The target is D-aminoacyl-tRNA deacylase from Desulforudis audaxviator, an enzyme that removes D-amino acids from mischarged tRNAs. The site combines an exposed strand edge, a neighbouring hydrophobic patch and the surrounding loops.

Target sequence: MRAVVQRVSRGVVTVGEETVGEIGHGFVVLLGVGREDTPDDAAYLAEKIANLRVFADENGKLNRSVLENGGSVLVVSQFTLFGDCRKGRRPGFSAAAPPERAVELYAEFVRRLAALGVPTAQGRFQEHMEVLIVNDGPVTLILDSRKLF

The starting design is an 84-residue minibinder: DEREEALVVELESKGFEILDMEVDEKKKLFTLKAKTASGKEITAYVTVDKNKPVTYRIPNNLTADEWVALSAFLYNFSLAYIAQ

This is the structural model for those sequences.
């Protein structure tokens, strides 16, 4: 399971002109589900993201998690995160799970974040979405539960 | 300026083909039209307003590497533009 994690002061996801998800400060998380992923991959990434120390404490040091900072997470599905150009100039997406599997593990990830006490919002699965990011940083991380990088 | 040119070169080195770049001075908005390394045509936006936080809008159809490259470009382009 692969995630792009962006620290924000505000995040919004739209389908056309419709707002389908919105948070204040916290993270926008773009989530891609891999073909070999299990619920354990969702649990691993949810725990990792909830406990990332990328928020400033009272001394200006990045010692706080999104939980400790009282932030929220906006989860956006993006199967294209598994784009791979290693075999040529055209990316392959064969590592991405089919939609019916992906939606289950996407829901598992969201459920696990909420169970950790992180307020969560989400996009609309399989829709063409635009992500609006009010940048807080920048802090942008790529995480992979299989640790391929 | 030279920073803007260097940012364009770096984005292109990540496999983007820039189709159009435009600043709307009234809206204080930069618009990028590009073809991604995967061949998708996209439009992305970033604010160029020194009085407001950097805000960008990106479609959800990028690879992880494309997202990181594009978001870094938009952020740094905004900073370079408003510093002029």
């Amino acid at each position: 399971m692969r995630a792009v994690v962006q620290r924000v002061s505000r995040g919004v996801v739209t389908v056309g002109e419709e707002t389908v998800g919105e948070i204040g400060h916290g993270f926008v998380v773009l989530l891609g589900v891999g073909r070999e992923d299990t619920p354990d991959d969702a649990a691993y990434l949810a725990e990792k993201i909830a406990n990332l120390r990328v928020f400033a404490d009272e001394n200006g040091k990045l010692n706080r998690s999104v939980l400790e900072n009282g932030g929220s997470v906006l989860v956006v599905s993006q199967f294209t995160l598994f784009g791979d150009c290693r075999k040529g100039r055209r990316p392959g997406f064969s590592a991405a799970a089919p939609p019916e599997r992906a939606v289950e593990l996407y829901a598992e990830f969201v459920r696990r974040l909420a169970a950790l006490g992180v307020p969560t919002a989400q996009g609309r699965f399989q829709e063409h979405m635009e992500v609006l990011i009010v940048n807080d940083g920048p802090v942008t991380l790529i995480l992979d539960s299989r640790k391929l990088f | 300026d030279e920073r803007e040119e260097a940012l364009v070169v770096e984005l292109e080195s990540k496999g983007f083909e820039i189709l159009d770049m435009e600043v709307d001075e009234k809206k204080k908005l930069f618009t990028l039209k590009a073809k991604t390394a995967s061949g998708k045509e996209i439009t992305a936006y970033v604010t160029v307003d020194k009085n407001k936080p950097v805000t960008y809008r990106i479609p959800n159809n990028l690879t992880a590497d494309e997202w990181v490259a594009l978001s870094a470009f938009l952020y740094n382009f905004s900073l370079a533009y408003i510093a002029q």

Every structure and binding outcome described here comes from computational prediction, and none has been measured.

Initially, the binder's fourth strand, T55 to I58, runs alongside target V131 to N135. The following loop, N60 to T63, makes hydrogen bonds around target S77, Q78, T80 and M129, and the binder's second helix sets W67 against target V4, L30, V131 and I133. Each mutant is made from, and compared with, the working design, meaning the best so far. Substitutions carry forward only where stated.

Q: What do T55->W, R57->Y and T63->H do together?

A: Their predicted effect is strongly negative. Binder T55 rested on target L132 and V134, R57 formed a salt bridge with target E130, and T63 lay against target G83. The mutant has no reliable docked position. Three bulky rings may crowd the strand and loop, but none can be singled out.

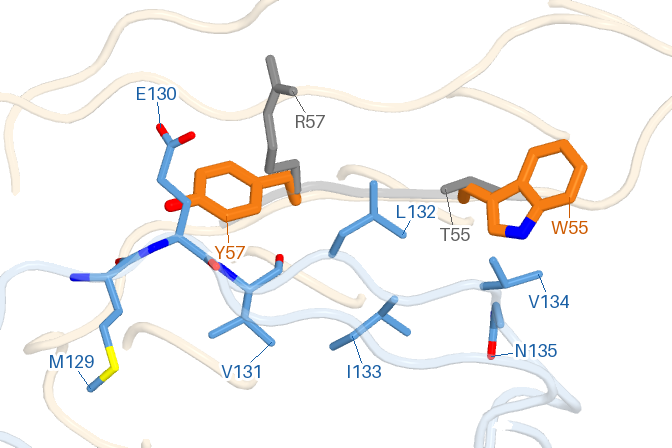
T55->W and R57->Y overlaid on the earlier pose beside target M129 to N135, with old side chains gray, new ones orange and target residues blue. Throughout, dashed lines are the polar contacts of just the one model drawn; the text follows the consensus of the predictions, so the two can differ.

Q: How about R57->I with L62->F?

A: The predicted effect is large and negative. Binder I57 touches target E130 and L132 but cannot form the salt bridge. In the loop, the backbone of F62 keeps its hydrogen bond to target T80 and loses the one to Q78, while binder N61 loses its bond to T80. Either the missing charge or a disturbed loop could be responsible.

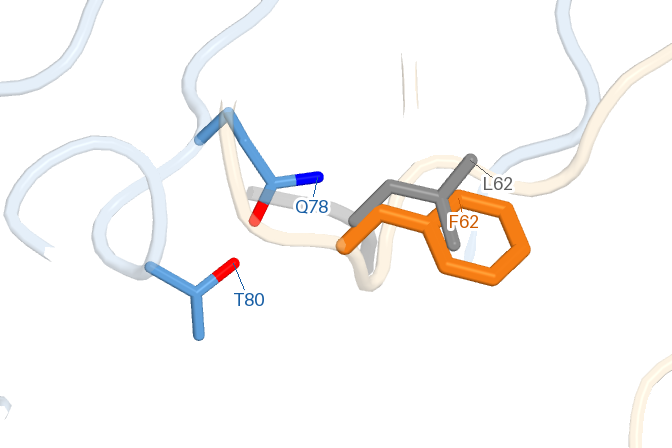
L62->F beside target Q78 and T80.

Q: What follows from V54->T, I58->A and D65->E?

A: The predicted effect is roughly neutral. Binder positions 54 and 58 bond backbone to backbone with target N135 and V131, and both bonds survive the new side chains. On the second helix, E65 gains a salt bridge with target R2, without a net benefit for the mutant.

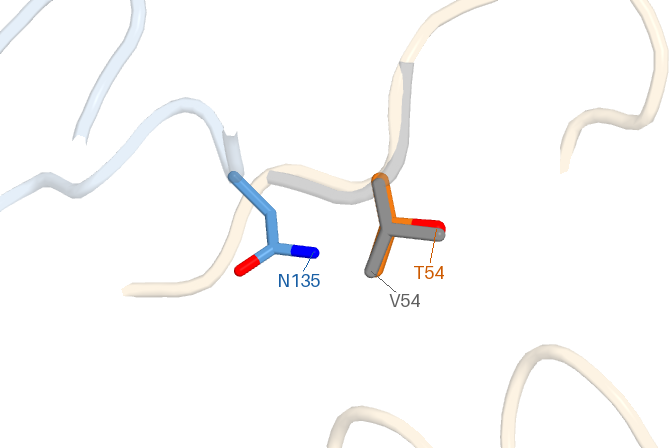
V54->T beside target N135.

Q: What happens with K26->E and W67->F?

A: The predicted effect is positive, and both enter the working design. Binder position 26, in a loop, has no lasting target contact either way. F67 keeps the contacts with target V4, L30 and I133 and trades V131 for T140, while binder Y56 loses its hydrogen bond to target Q6. The smaller ring may fit the hydrophobic patch more comfortably, though its contribution is not isolated.

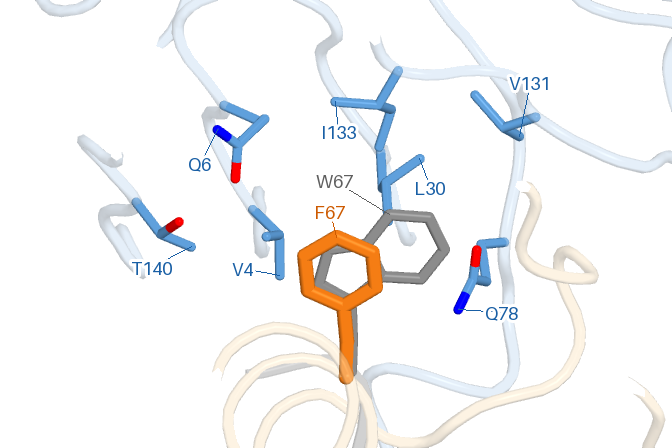
W67->F among target V4, L30, V131, I133 and T140.

Q: How do V54->F, N60->V and F67->Y fare?

A: Their predicted effect is sharply negative, and no dependable complex emerges. Valine cannot reproduce the side-chain hydrogen bonds from binder N60 to the backbone of target S77 and M129. Tyrosine would bring a hydroxyl into the hydrophobic patch, and F54 adds bulk near target N135. Any of these could contribute.

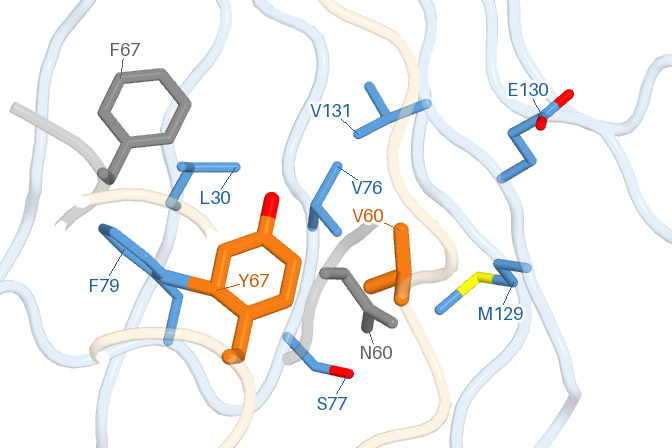
N60->V and F67->Y with target L30, S77, M129 and V131.

Q: What comes of D1->S, F30->L and S38->D?

A: This mutant has a positive predicted effect and becomes the working design. Binder positions 1 and 30, at the chain's start and in the second strand, make no steady target contact. Loop residue S38 touched target P91, whereas D38 also meets target R90 and bonds backbone to backbone with R89. An acidic residue plausibly suits this arginine-bearing loop, although the three substitutions cannot be separated. Binder N60 also gains contacts with target Q78 and E127.

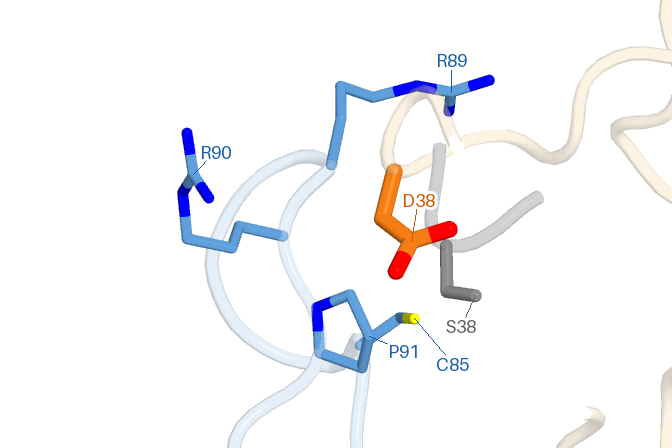
S38->D beside target R89, R90 and P91.

Q: What does F67->L do alone?

A: It has a strongly negative predicted effect. Leucine still meets target V4 and L30 but no longer reaches I133, and new hydrogen bonds from binder Y56 and S71 to target Q6 do not compensate. Hydrophobic character alone seems insufficient when the side chain cannot span the patch.

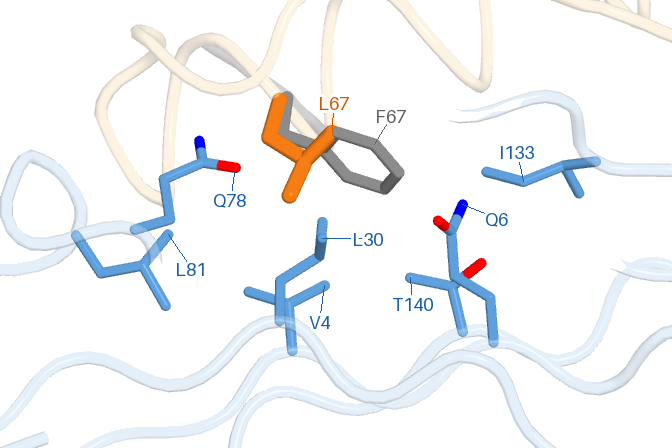
F67->L among target V4, Q6, L30 and I133.

Q: And I58->M?

A: The predicted effect is essentially neutral. Methionine keeps the strand's backbone hydrogen bond with target V131, as alanine did, suggesting that the exact shape of a nonpolar side chain matters little here.

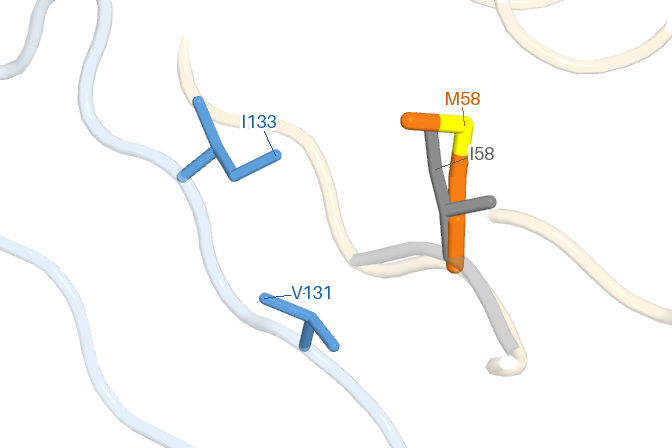
I58->M beside target V131 and I133.

Q: What about D38->S with I58->E?

A: The predicted effect is heavily negative, and the binder cannot be placed with confidence. Restoring serine may give up the contacts with target R89 and R90. Glutamate would put a charge beside hydrophobic target V131 and I133, where shedding its water could be costly.

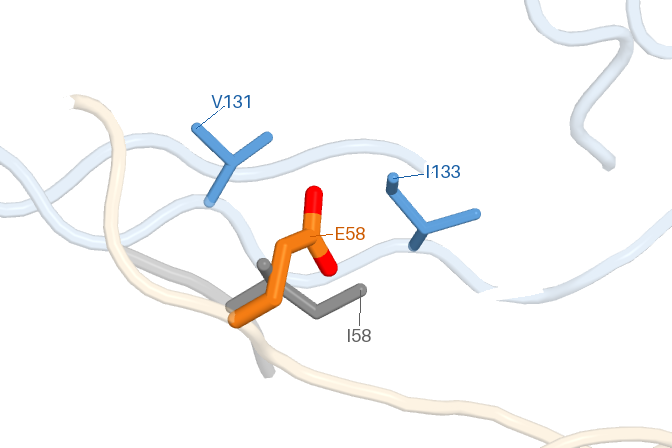
I58->E overlaid on the earlier pose beside target V131 and I133.

Q: How does P53->L fare?

A: Its predicted effect is negative. Leucine touches target V134 as proline did, but neighbouring binder V54 loses a hydrogen bond to target N135. Proline's rigidity may help position the loop leading into the fourth strand.

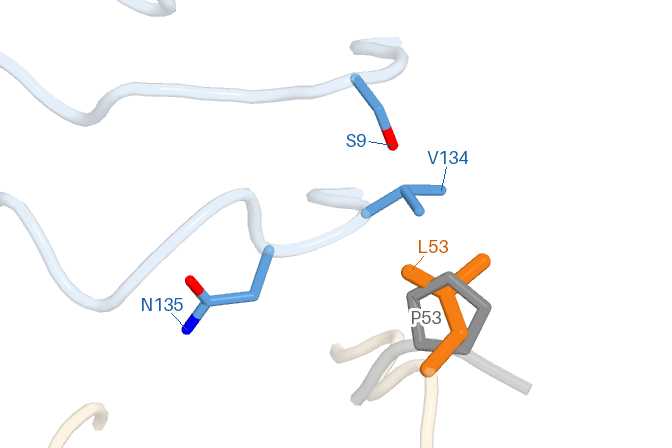
P53->L near target S9, V134 and N135.

Q: What results from I58->R and F67->W?

A: A large negative effect is predicted, with no trustworthy binding pose. Tryptophan already occupied the hydrophobic patch in the starting design, so suspicion falls more on arginine. Like glutamate, it would bring a charge beside target V131 and I133, though neither charge is tested alone.

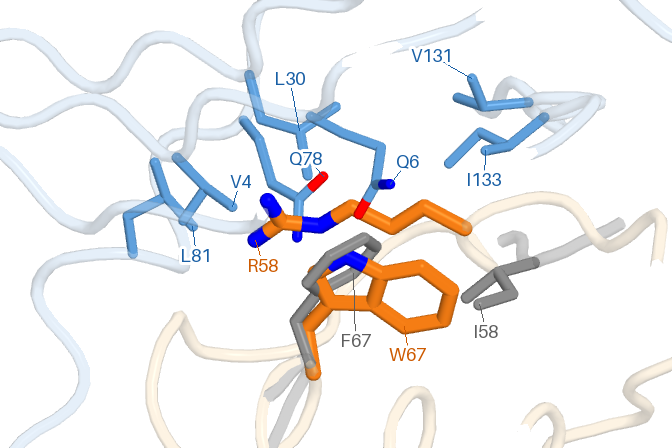
F67->W and I58->R overlaid on the earlier pose near target V4, L30, V131 and I133.

Q: What does I82->V do?

A: The predicted effect is about neutral. This position near the end of the binder's second helix has no persistent target contact with either side chain.

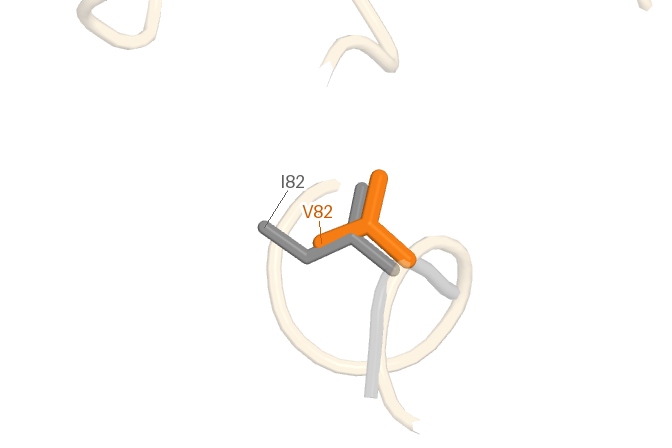
I82->V, with no target residue close enough to draw.

Q: How do N61->P, T63->P and Y75->F act together?

A: Their predicted effect is strongly negative, leaving no convincing docked arrangement. Prolines remove backbone hydrogen-bond donors and restrict loop shape, which could disrupt the fit around target Q78, T80 and G83. On the helix, phenylalanine lacks the hydroxyl that lets binder Y75 bond to the backbone of target G137. The individual costs are unknown.

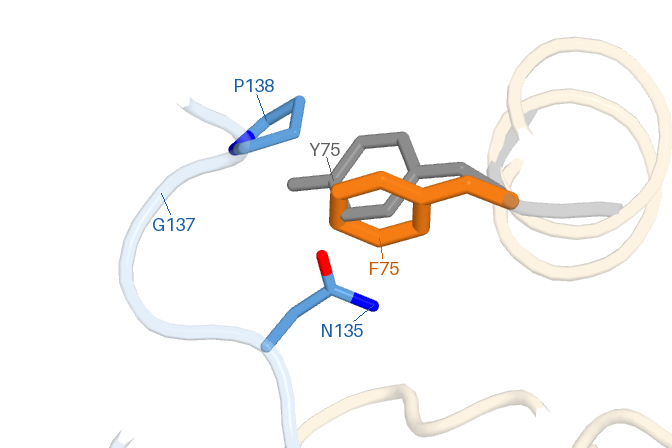
Y75->F overlaid on the earlier pose beside target N135, G137 and P138.

Q: What happens with N60->Q?

A: The predicted effect is negative by a wide margin. Binder N60 bonded to the backbone of target S77, E127 and M129. Glutamine, one methylene longer, keeps S77 and M129 and adds a bond to target Q78, but loses E127. Binder V54 and Y75 also lose hydrogen bonds, suggesting that the extra length shifts the wider interface.

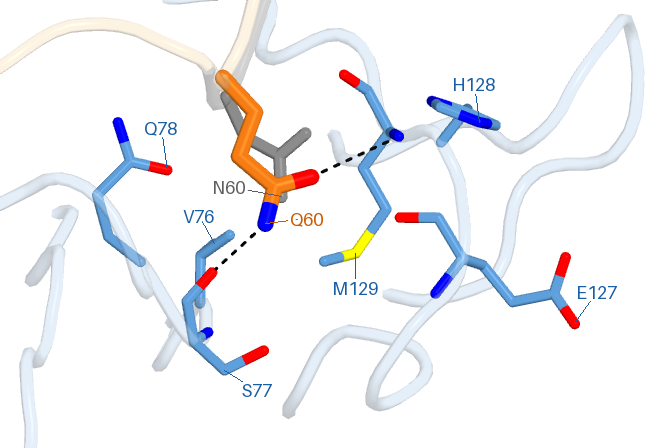
N60->Q among target S77, Q78, E127 and M129.

Q: And E4->L?

A: The predicted effect is positive, so L4 joins the working design. Neither side chain at this first-helix position holds a contact with the target, so the contacts do not explain the gain. Leucine might stabilize the binder's own fold.

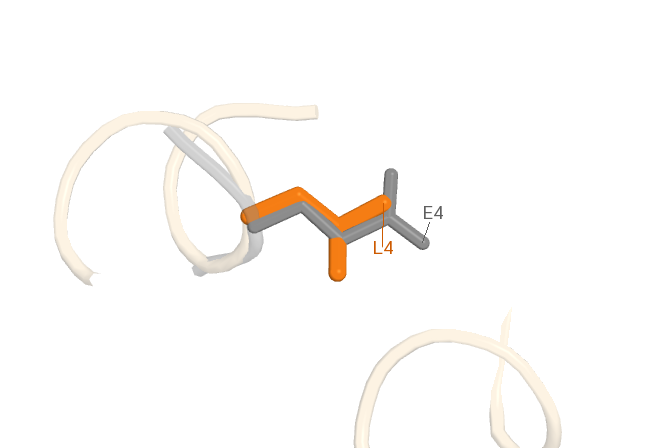
E4->L, with no target residue near enough to show.

Q: What follows from A37->E, I58->V and Y75->L?

A: Together they have a near-neutral predicted effect. Binder loop position 37 only grazes the target before and after, and V58 preserves the backbone bond to target V131. L75 still lies against target N135 and P138 without bonding to G137, so that hydrogen bond appears dispensable in this combination.

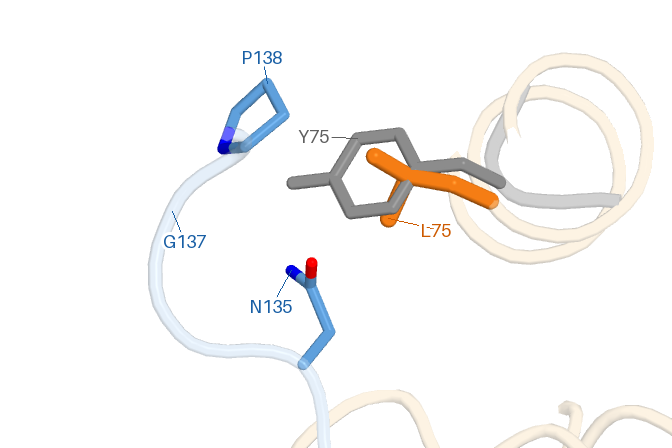
Y75->L beside target N135, G137 and P138.

Q: What if A37->L accompanies N60->Q?

A: The predicted effect is strongly negative. Binder L37 makes no stable target contact. Q60 picks up contacts with target V76 and Q78 but again loses E127, while binder V54, N61 and Y75 each lose a hydrogen bond. This resembles N60->Q alone and supports a need for asparagine's shorter reach.

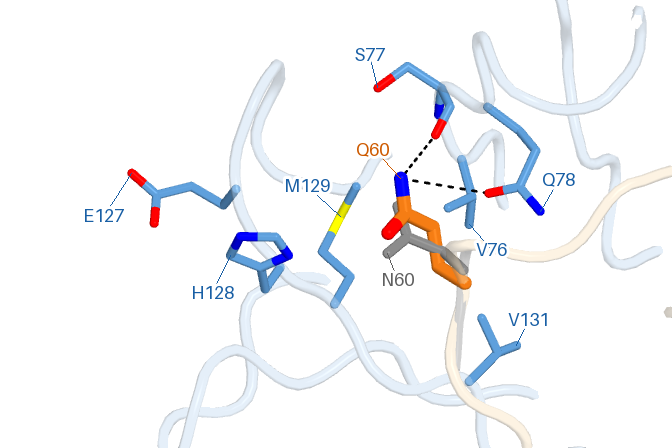
N60->Q among target V76, S77, Q78, E127 and M129.

Q: How about A64->M, F67->I and Y75->E?

A: These second-helix substitutions have a negative predicted effect. M64 settles against target R2, V4, L81 and I142, which alanine only brushed. However, I67 misses target I133, as leucine did, and E75 bonds to target N135 while losing G137. Methionine's added packing may offset part of the loss, but that is not isolated.

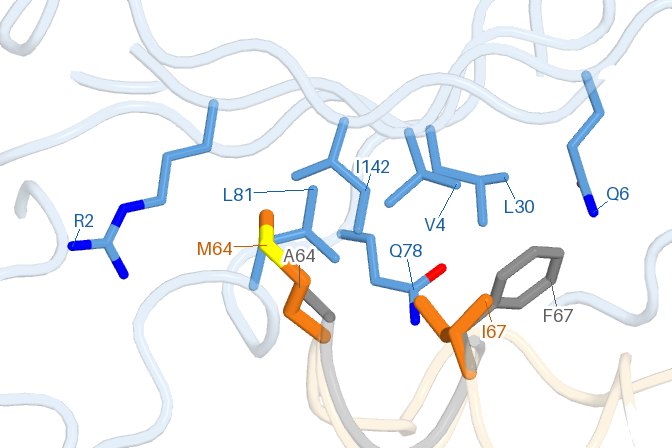
A64->M and F67->I among target R2, V4, L30, L81 and I142.

Q: What do N61->E and T63->S do?

A: A negative effect is predicted. Binder E61 touches and hydrogen-bonds to target H128, but the backbone bond to target T80 disappears. S63 gives up threonine's contact with target G83 and only skims T80. The new interaction apparently cannot replace the loop's original fit.

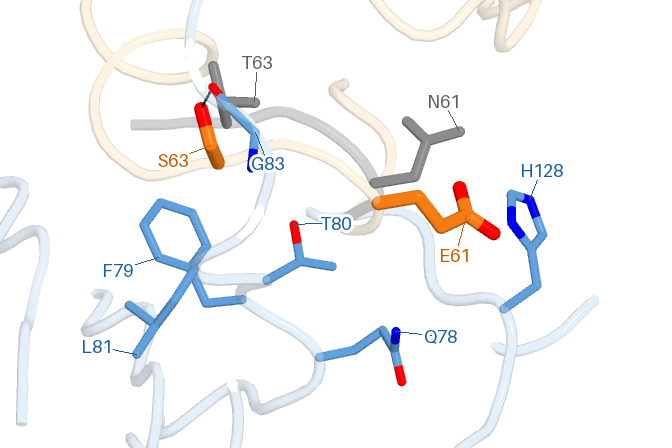
T63->S and N61->E near target T80, G83 and H128.

The best design overall carries D1->S, E4->L, K26->E, F30->L, S38->D and W67->F. Relative to the start, their combined predicted effect is strongly positive, and the interface is modelled with confidence.

Final sequence: SERLEALVVELESKGFEILDMEVDEEKKLLTLKAKTADGKEITAYVTVDKNKPVTYRIPNNLTADEFVALSAFLYNFSLAYIAQ

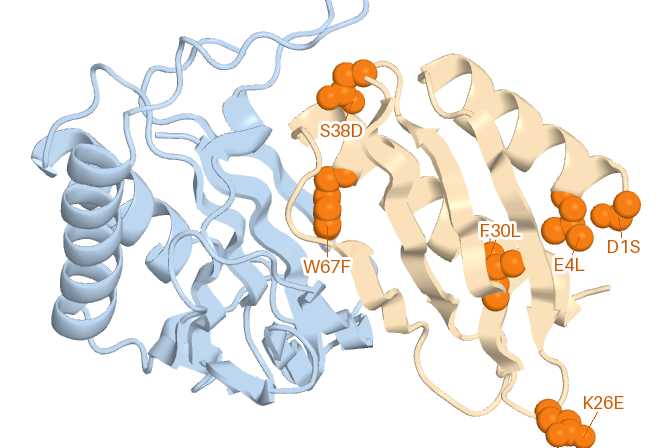
The final complex, with the target pale blue, the binder pale orange and side chains that differ from the start as orange spheres.

The predictions favor a binder whose residues 54 to 58 pair backbone to backbone with target N135, I133 and V131. They favor proline at 53 and retaining T55, Y56 and R57, the last opposite target E130. Position 58 accepts several nonpolar side chains, while charges there appear best avoided. The following loop does best with asparagine at 60, where even glutamine is costly, and with N61, L62 and T63 left in place against target Q78, T80 and G83.

On the second helix, the preferred residue at 67 is phenylalanine, which spans target V4, L30 and I133 where leucine and isoleucine fall short. Tyrosine at 75 covers target N135 and P138, and leucine seems tolerable there. Aspartate at 38 beside the target's basic loop may help, and leucine at 4 is favored despite lacking any steady target contact. The predictions discourage adding contacts at the expense of the loop's hydrogen bonds or full coverage of the hydrophobic patch.